# Substitutions in a minibinder against an Edwardsiella ferredoxin-type protein

The target was the 4Fe-4S ferredoxin-type domain-containing protein from Edwardsiella.

Target sequence: MRDRRDERYYRAWMTHRHVSRRGLLRGLLGGGRQAQRQAALISECRAAGRPPYALAEAAFLACCDGCGECVDACPYGLIALHEGHAWLDIAFCACDTQRCRACVDACPTGALQPWLPADTAWRPQVGPHCLGRYAACRLCQRACPQQALRFDDAGQPQLEESACDGCGQCKIACHDGHLQLVAAVARGRG

Starting binder sequence: QKEILKYILSEVKRYKEQKKRLEKKAKKGIDEEETRENIKQAKITLLRAFKHLGPYFELVLKLIN

Computed backbone of the complex, before any changes:
Amino acid sequence: MRDRRDERYYRAWMTHRHVSRRGLLRGLLGGGRQAQRQAALISECRAAGRPPYALAEAAFLACCDGCGECVDACPYGLIALHEGHAWLDIAFCACDTQRCRACVDACPTGALQPWLPADTAWRPQVGPHCLGRYAACRLCQRACPQQALRFDDAGQPQLEESACDGCGQCKIACHDGHLQLVAAVARGRG
Amino acid sequence: QKEILKYILSEVKRYKEQKKRLEKKAKKGIDEEETRENIKQAKITLLRAFKHLGPYFELVLKLIN
């Protein structure tokens, strides 16, 4: 049985800007190979803030021409243009990653790809005042369509990172605003 | 204190931009009822972030009028 402190620590590491450098590269220390692997991870990473079917960031930037077809297509108004490229903002409404294909179906350049699994690259981070321990609140768990949230013995939600696609339903379900979305470590799916 | 005000203005701006995109869809007659529900949901989500911060909650209410 794994120590739940280690999972919480690992999750915190993966969601903070300092962890992606140190944690991902620790086992790969070795001059040129480390630099080569770091460059590969960066070039293959999907950035948070792109529509859910986006290519990895370098390829996305090469393909997206800022045409705005996905902006007009999104039924929830989640996509805008930032610096000439599509940007996804799910702070206030969730993305229907399980059923909706409006953005990818509208994209003319292939910056969004229908064969990729939907993933916004956002992940939930729960604040220190979550009511899970003292009020038995489970709203975020019940709202998650991927069943990616579990509650530990201390009543704190724990994310199964590989199951989450970043839809944001958990944030919408949290009545007291204790849940924020943060950039995930890049997940190479493709 | 300056950081919380900066955060509030950023969040309100993002909400207003999303609301404008949704209003544009409603003006074209696309799913008007669903679009109104999405605007309502966005407003609720914004306000929930500030519900325990009294004076900032009232400020957010003023800014989104």

All structures and outcomes were computed predictions, and none was checked by experiment.

## 1. Ile4, Lys6 and Glu34

The first binder mutant had methionine in place of Ile4, glutamate in place of Lys6 and leucine in place of Glu34. Ile4 and Lys6 had made no lasting target contact, while Glu34 had grazed target Tyr76. The mutant scored far above the starting design and became the parent sequence.

Leu34 lay lightly against target Pro75 and Tyr76, and binder Asn38 now hydrogen-bonded to the Pro75 backbone and rested on Tyr76. A nonpolar neighbour may have suited these rings better than a carboxylate, although no substitution was tested alone.

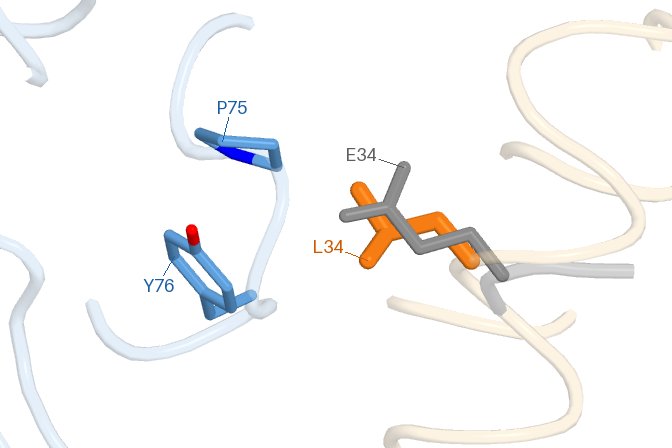
Leucine (orange) in place of binder Glu34 (gray), beside target Pro75 and Tyr76 (blue). Here and below, any dashes link polar atoms that lie close in one sampled model; only those that persist from model to model count as bonds in the text.

## 2. Arg14, Lys25 and Ala42

This mutant combined lysine in place of Arg14, phenylalanine in place of Lys25 and tryptophan in place of Ala42. Arg14 had formed a salt bridge with target Asp89 and leaned on Phe92. Lys25 had hydrogen-bonded to the target backbone at Asp72 and Cys74, and Ala42 had brushed target Phe92 and Cys93.

It scored far below the parent sequence and could not be placed reliably on the target. Lost polar contacts or crowding by tryptophan could each have been responsible.

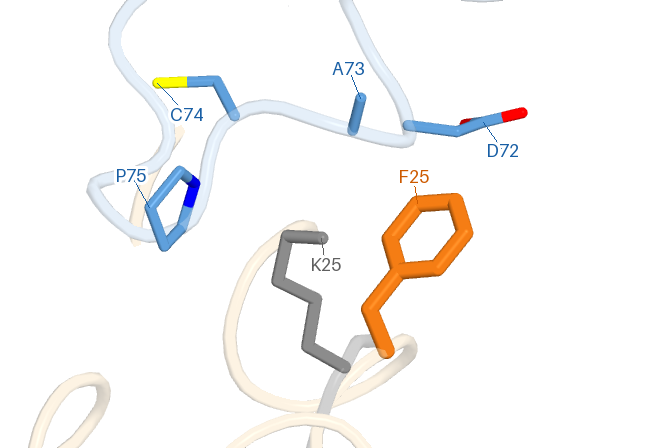
Phenylalanine in place of Lys25, overlaid on the earlier pose beside target Asp72 to Pro75.

## 3. Arg21

Histidine was put in place of Arg21, which had lain against target Gly77 and Ile79 and hydrogen-bonded to their backbone. The result scored far below the parent sequence, with no dependable binding geometry. Histidine, shorter and mostly neutral, probably could not reproduce arginine's reach to this stretch of backbone.

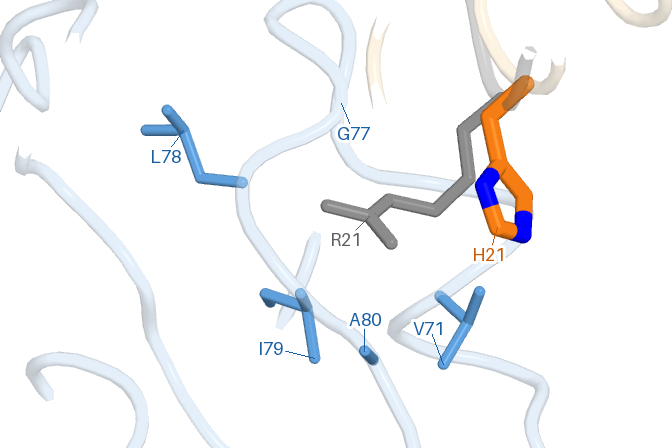
Histidine in place of Arg21, overlaid on the earlier pose near target Gly77 and Ile79.

## 4. Tyr15

The next substitution was arginine in place of Tyr15, which had packed against target Phe92. This mutant scored far below the parent sequence, and its position on the target was uncertain. A flexible, charged side chain was likely a poor replacement for an aromatic partner of the phenyl ring.

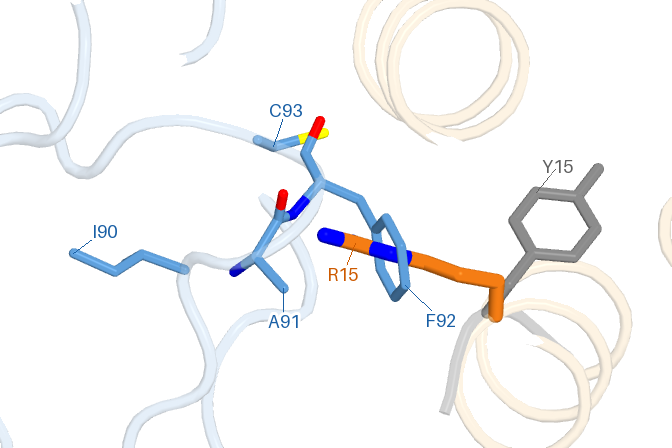
Arginine in place of Tyr15, superimposed on the earlier pose near target Phe92.

## 5. Gln1

Serine was introduced in place of Gln1, which had no stable partner on the target. Scoring above the parent sequence, this mutant replaced it.

Ser1 hydrogen-bonded to target Glu7 through both backbone and side chain. Binder Met4 now met target Tyr10 and binder Leu53 met target Asp6, although binder Arg14 came near the like-charged target Arg17. The gain may have reflected engagement of the target's N-terminal region.

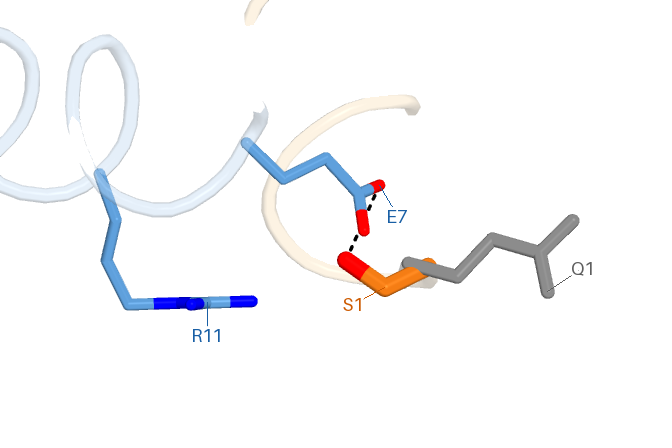
Serine in place of Gln1 near target Glu7 and Arg11, with the old binder laid onto the new pose.

## 6. Glu11 and Arg14

Glutamine in place of Glu11 was paired with tyrosine in place of Arg14. The original residues had both touched target Phe92 and formed salt bridges with target Arg17 and Asp89, respectively. The pair scored far below the parent sequence and yielded no trustworthy complex. Removal of the charges behind those bridges was a plausible cause.

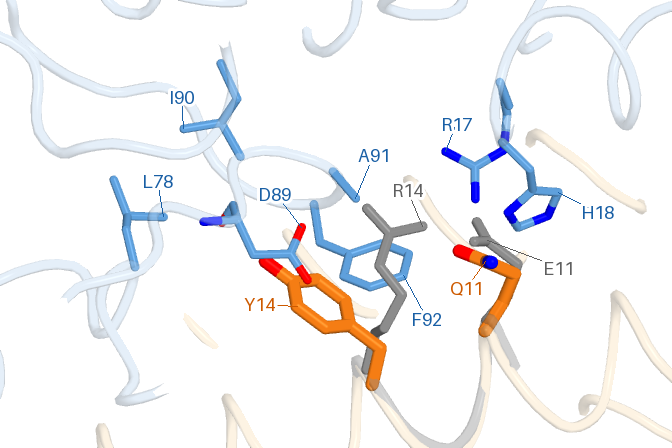
Glutamine in place of Glu11 and tyrosine in place of Arg14, overlaid on the earlier pose near target Arg17, Asp89 and Phe92.

## 7. Glu11 and Ala49

Here aspartate stood in place of Glu11, the partner of target Arg17 and Phe92, and isoleucine in place of Ala49, whose backbone had hydrogen-bonded to target Tyr10. The mutant scored about level with the parent sequence and was not kept.

Asp11 preserved both contacts, suggesting that a shorter acid sufficed. Ile49 only skimmed target Tyr10, Met14, Arg17 and Phe92.

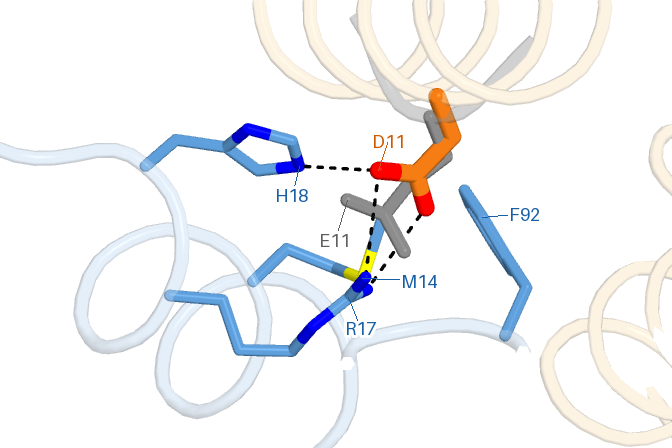
Aspartate in place of Glu11, with target Met14, Arg17, His18 and Phe92.

## 8. Tyr7, Arg14 and Asn38

The substitutions were isoleucine in place of Tyr7, leucine in place of Arg14 and phenylalanine in place of Asn38. Tyr7 had contacted target Tyr10 and Arg17, Arg14 target Asp89 and Phe92, and Asn38 target Pro75 and Tyr76. Together they scored far below the parent sequence.

Ile7 lay against target Arg11, Met14 and His18. Leu14 and Phe38 retained packing on target Phe92 and Tyr76, respectively, but could not supply the Asp89 salt bridge or the Pro75 hydrogen bond. Nonpolar contact apparently did not compensate.

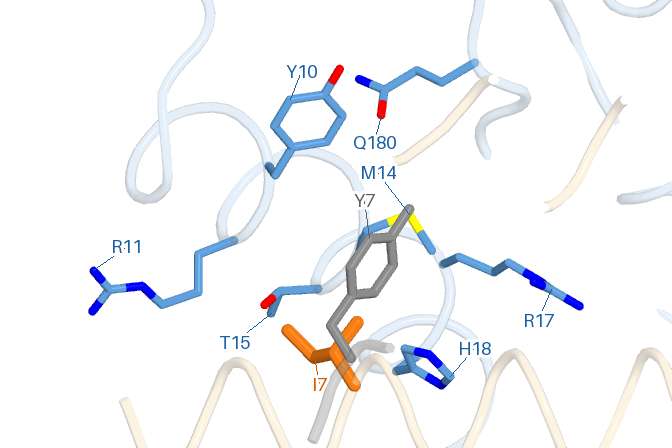
Isoleucine in place of Tyr7, among target Tyr10, Arg11, Met14, Arg17 and His18.

## 9. Glu11 and Leu53

Tryptophan in place of Glu11 accompanied asparagine in place of Leu53. Glu11 had engaged target Arg17 and Phe92, and Leu53 had rested on target Asp6 and Tyr10. This combination scored far below the parent sequence.

Trp11 still met Phe92 but made no salt bridge, and Asn53 merely grazed target Arg2. Binder Arg21 and Thr45 lost their packing on target Gly77 and Ile172, respectively, so the bulky indole may have disturbed the wider fit.

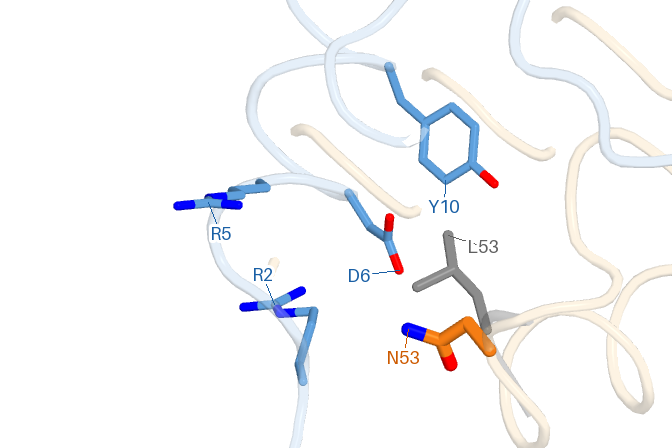
Asparagine in place of Leu53, with target Arg2, Arg5, Asp6 and Tyr10.

## 10. Glu3

With isoleucine in place of Glu3, which had formed a salt bridge to target Arg11, the binder scored much the same as the parent sequence, which was retained. Ile3 packed against Arg11 instead, implying that the charge pair was dispensable or that packing offset its loss.

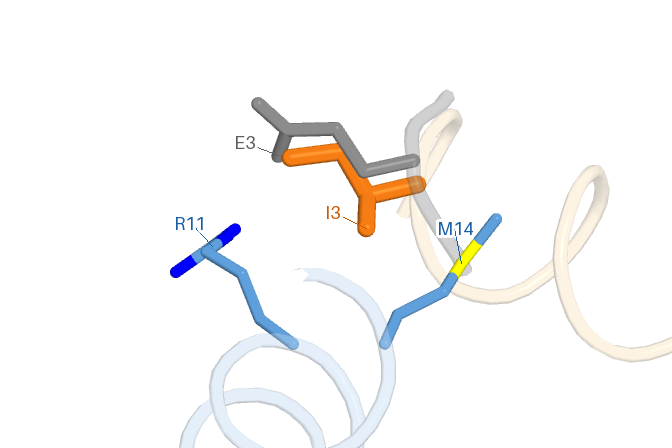
Isoleucine in place of Glu3, beside target Arg11 and Met14.

## 11. Ala42

Serine was tested in place of Ala42, which had only lightly touched target Phe92 and Cys93. The mutant scored far below the parent sequence.

Ser42 packed against Phe92, and contact with target Cys93 passed from binder Gln41 to Asn38. These modest shifts did not explain so large a drop, though a hydroxyl may have been costly to bury beside the ring.

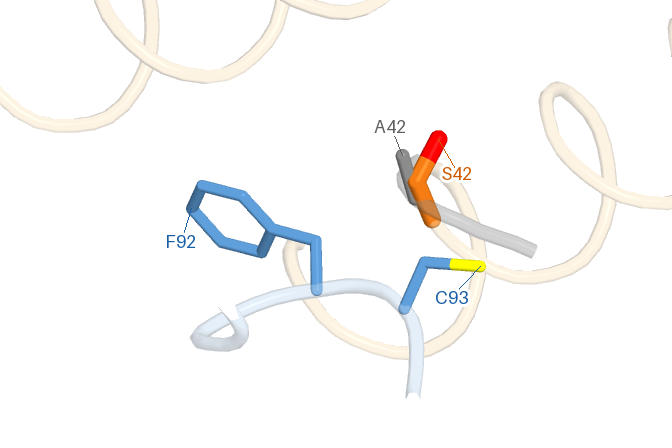
Serine in place of Ala42, next to target Phe92 and Cys93.

## 12. Glu11, Thr45 and Leu53

This mutant carried glutamine in place of Glu11, asparagine in place of Thr45 and lysine in place of Leu53. Thr45 had hydrogen-bonded to the backbone of target Phe92 and packed against that residue and Ile172. Glu11 had touched target Arg17 and Phe92, and Leu53 target Asp6 and Tyr10. It scored far below the parent sequence.

Asn45 kept threonine's contacts and Lys53 paired with Asp6, but Gln11 lacked the Arg17 salt bridge and the binder shifted on the target. The altered fit may have mattered more than any individual contact.

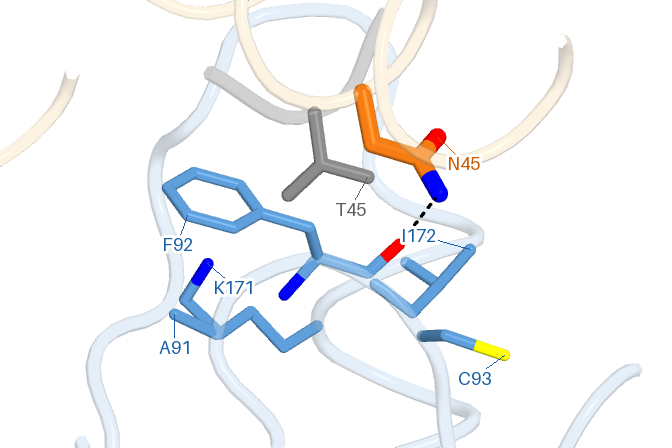
Asparagine in place of Thr45, with target Phe92, Cys93 and Ile172.

## 13. His52

Tyrosine went in place of His52, which had packed against and hydrogen-bonded to target Arg5. The mutant scored roughly on a par with the parent sequence and was not carried forward. Tyr52 touched target Asp3 and Asp176, hydrogen-bonding to the latter, in what seemed an even exchange of partners.

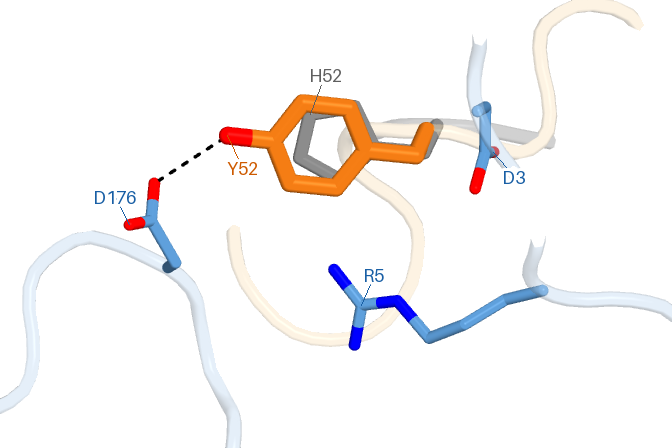
Tyrosine in place of His52, near target Asp3, Arg5 and Asp176.

## 14. Tyr15

Lysine in place of Tyr15, a neighbour of target Phe92, scored far below the parent sequence. Lys15 still reached Phe92, but binder Asn38 lost its hold on target Pro75 and Tyr76. As with arginine, a flexible cation seemed unable to provide the support of an aromatic ring.

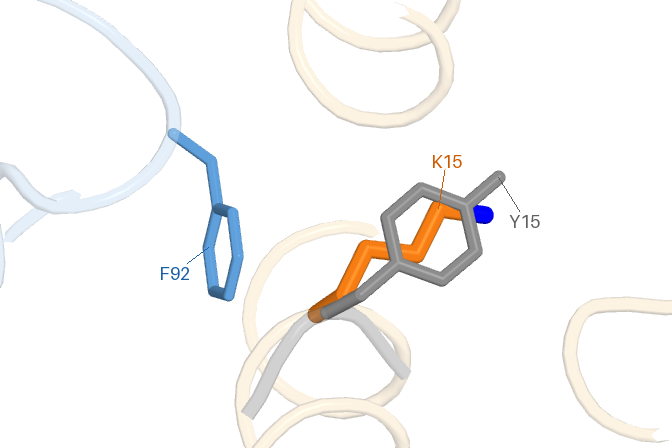
Lysine in place of Tyr15, beside target Phe92.

## 15. Arg14, Arg21 and Arg48

Asparagine in place of Arg14 was combined with glycine in place of Arg21 and asparagine in place of Arg48. Arg14 had engaged target Asp89 and Phe92, and Arg21 target Gly77 and Ile79. Arg48 had hydrogen-bonded to the backbone of target Ile172 and lain against His175.

The mutant scored far below the parent sequence, and no convincing arrangement emerged. The loss of long hydrogen-bond donors was the likely cause, perhaps compounded by glycine weakening the first helix.

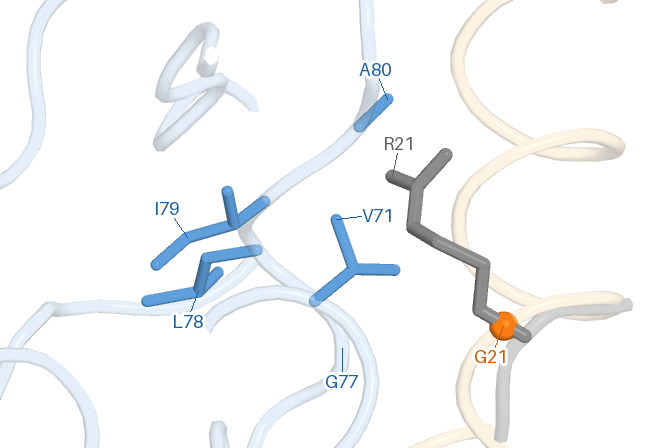
Glycine in place of Arg21, superimposed on the earlier pose near target Gly77 and Ile79.

## 16. Ser1, Leu46 and Leu53

Glutamine returned in place of Ser1, alongside isoleucine in place of Leu46 and histidine in place of Leu53. Ser1 had bonded to target Glu7, Leu46 had touched target Phe92, and Leu53 target Asp6 and Tyr10. The mutant scored about even with the parent sequence, which stayed unchanged.

Ile46 maintained the Phe92 contact, Gln1 had no lasting partner and His53 just brushed target Arg5 and Asp6. The serine's hydrogen bonds thus appeared inessential in this combination.

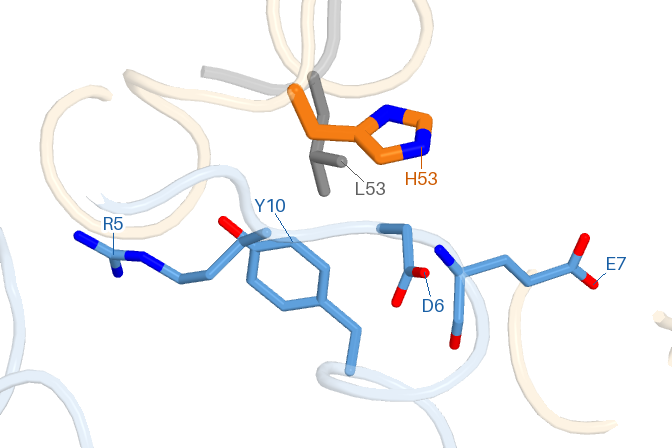
Histidine in place of Leu53, with target Arg5, Asp6, Glu7 and Tyr10.

## 17. Ala49 and Leu53

Glutamate in place of Ala49 came with lysine in place of Leu53. The Ala49 backbone had hydrogen-bonded to target Tyr10, and Leu53 had lain on target Asp6 and Tyr10. The mutant scored above the parent sequence, and both substitutions were kept.

Glu49 formed a salt bridge with target Lys171, whereas Lys53 made no persistent contact. Binder Ser1 and Met4 released target Glu7 and Tyr10. The new charge pair plausibly outweighed these losses, although Glu49 was never tested alone.

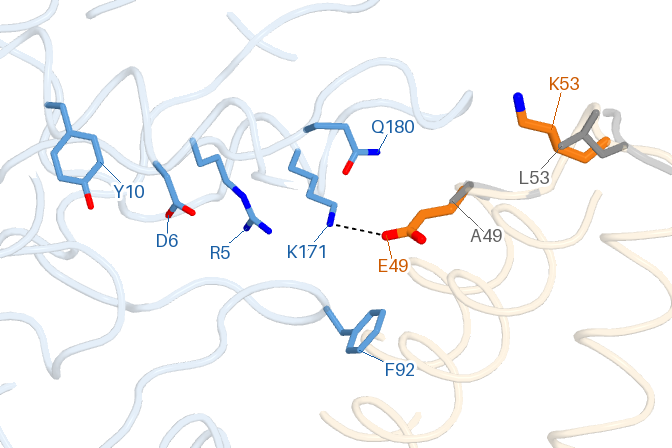
Glutamate in place of Ala49 and lysine in place of Leu53, with target Asp6, Tyr10 and Lys171.

## The resulting design and the target's preferences

Mutant 17 was the best design, scoring far above the start with a confidently predicted interface. It carried Ser1, Met4, Glu6, Leu34, Glu49 and Lys53.

Final binder sequence: SKEMLEYILSEVKRYKEQKKRLEKKAKKGIDEELTRENIKQAKITLLREFKHKGPYFELVLKLIN

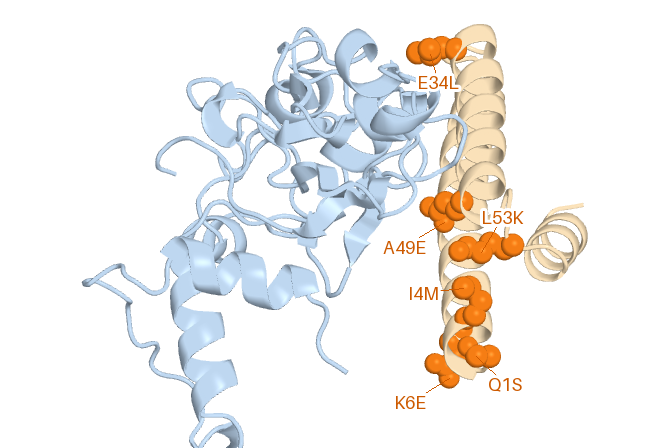
The final complex, with the target pale blue, the binder pale orange and side chains that differ from the start as orange spheres.

The predictions favored a binder that surrounded target Phe92 with Glu11, Arg14, Tyr15, Thr45 and Leu46. Single substitutions supported tyrosine over a cation at position 15 and alanine over serine at nearby position 42. Combined substitutions suggested, less firmly, an acid of either length at 11, arginine at 14 to pair with target Asp89, and leucine or isoleucine at 46.

Around this centre, the favored designs hydrogen-bonded to the target backbone through binder Gln18, Arg21, Lys25, Asn38, Thr45 and Arg48, with the clearest evidence for a long donor at 21. Gains accompanied a nonpolar residue at 34, near target Pro75 and Tyr76, and an acid at 49, facing target Lys171. Contacts with the target's N-terminal region from binder positions 1, 3, 52 and 53 were more negotiable. For predicted binding, the changes to avoid were shortening the interface arginines, neutralizing position 11, and placing a positive charge at 15 or a hydroxyl at 42.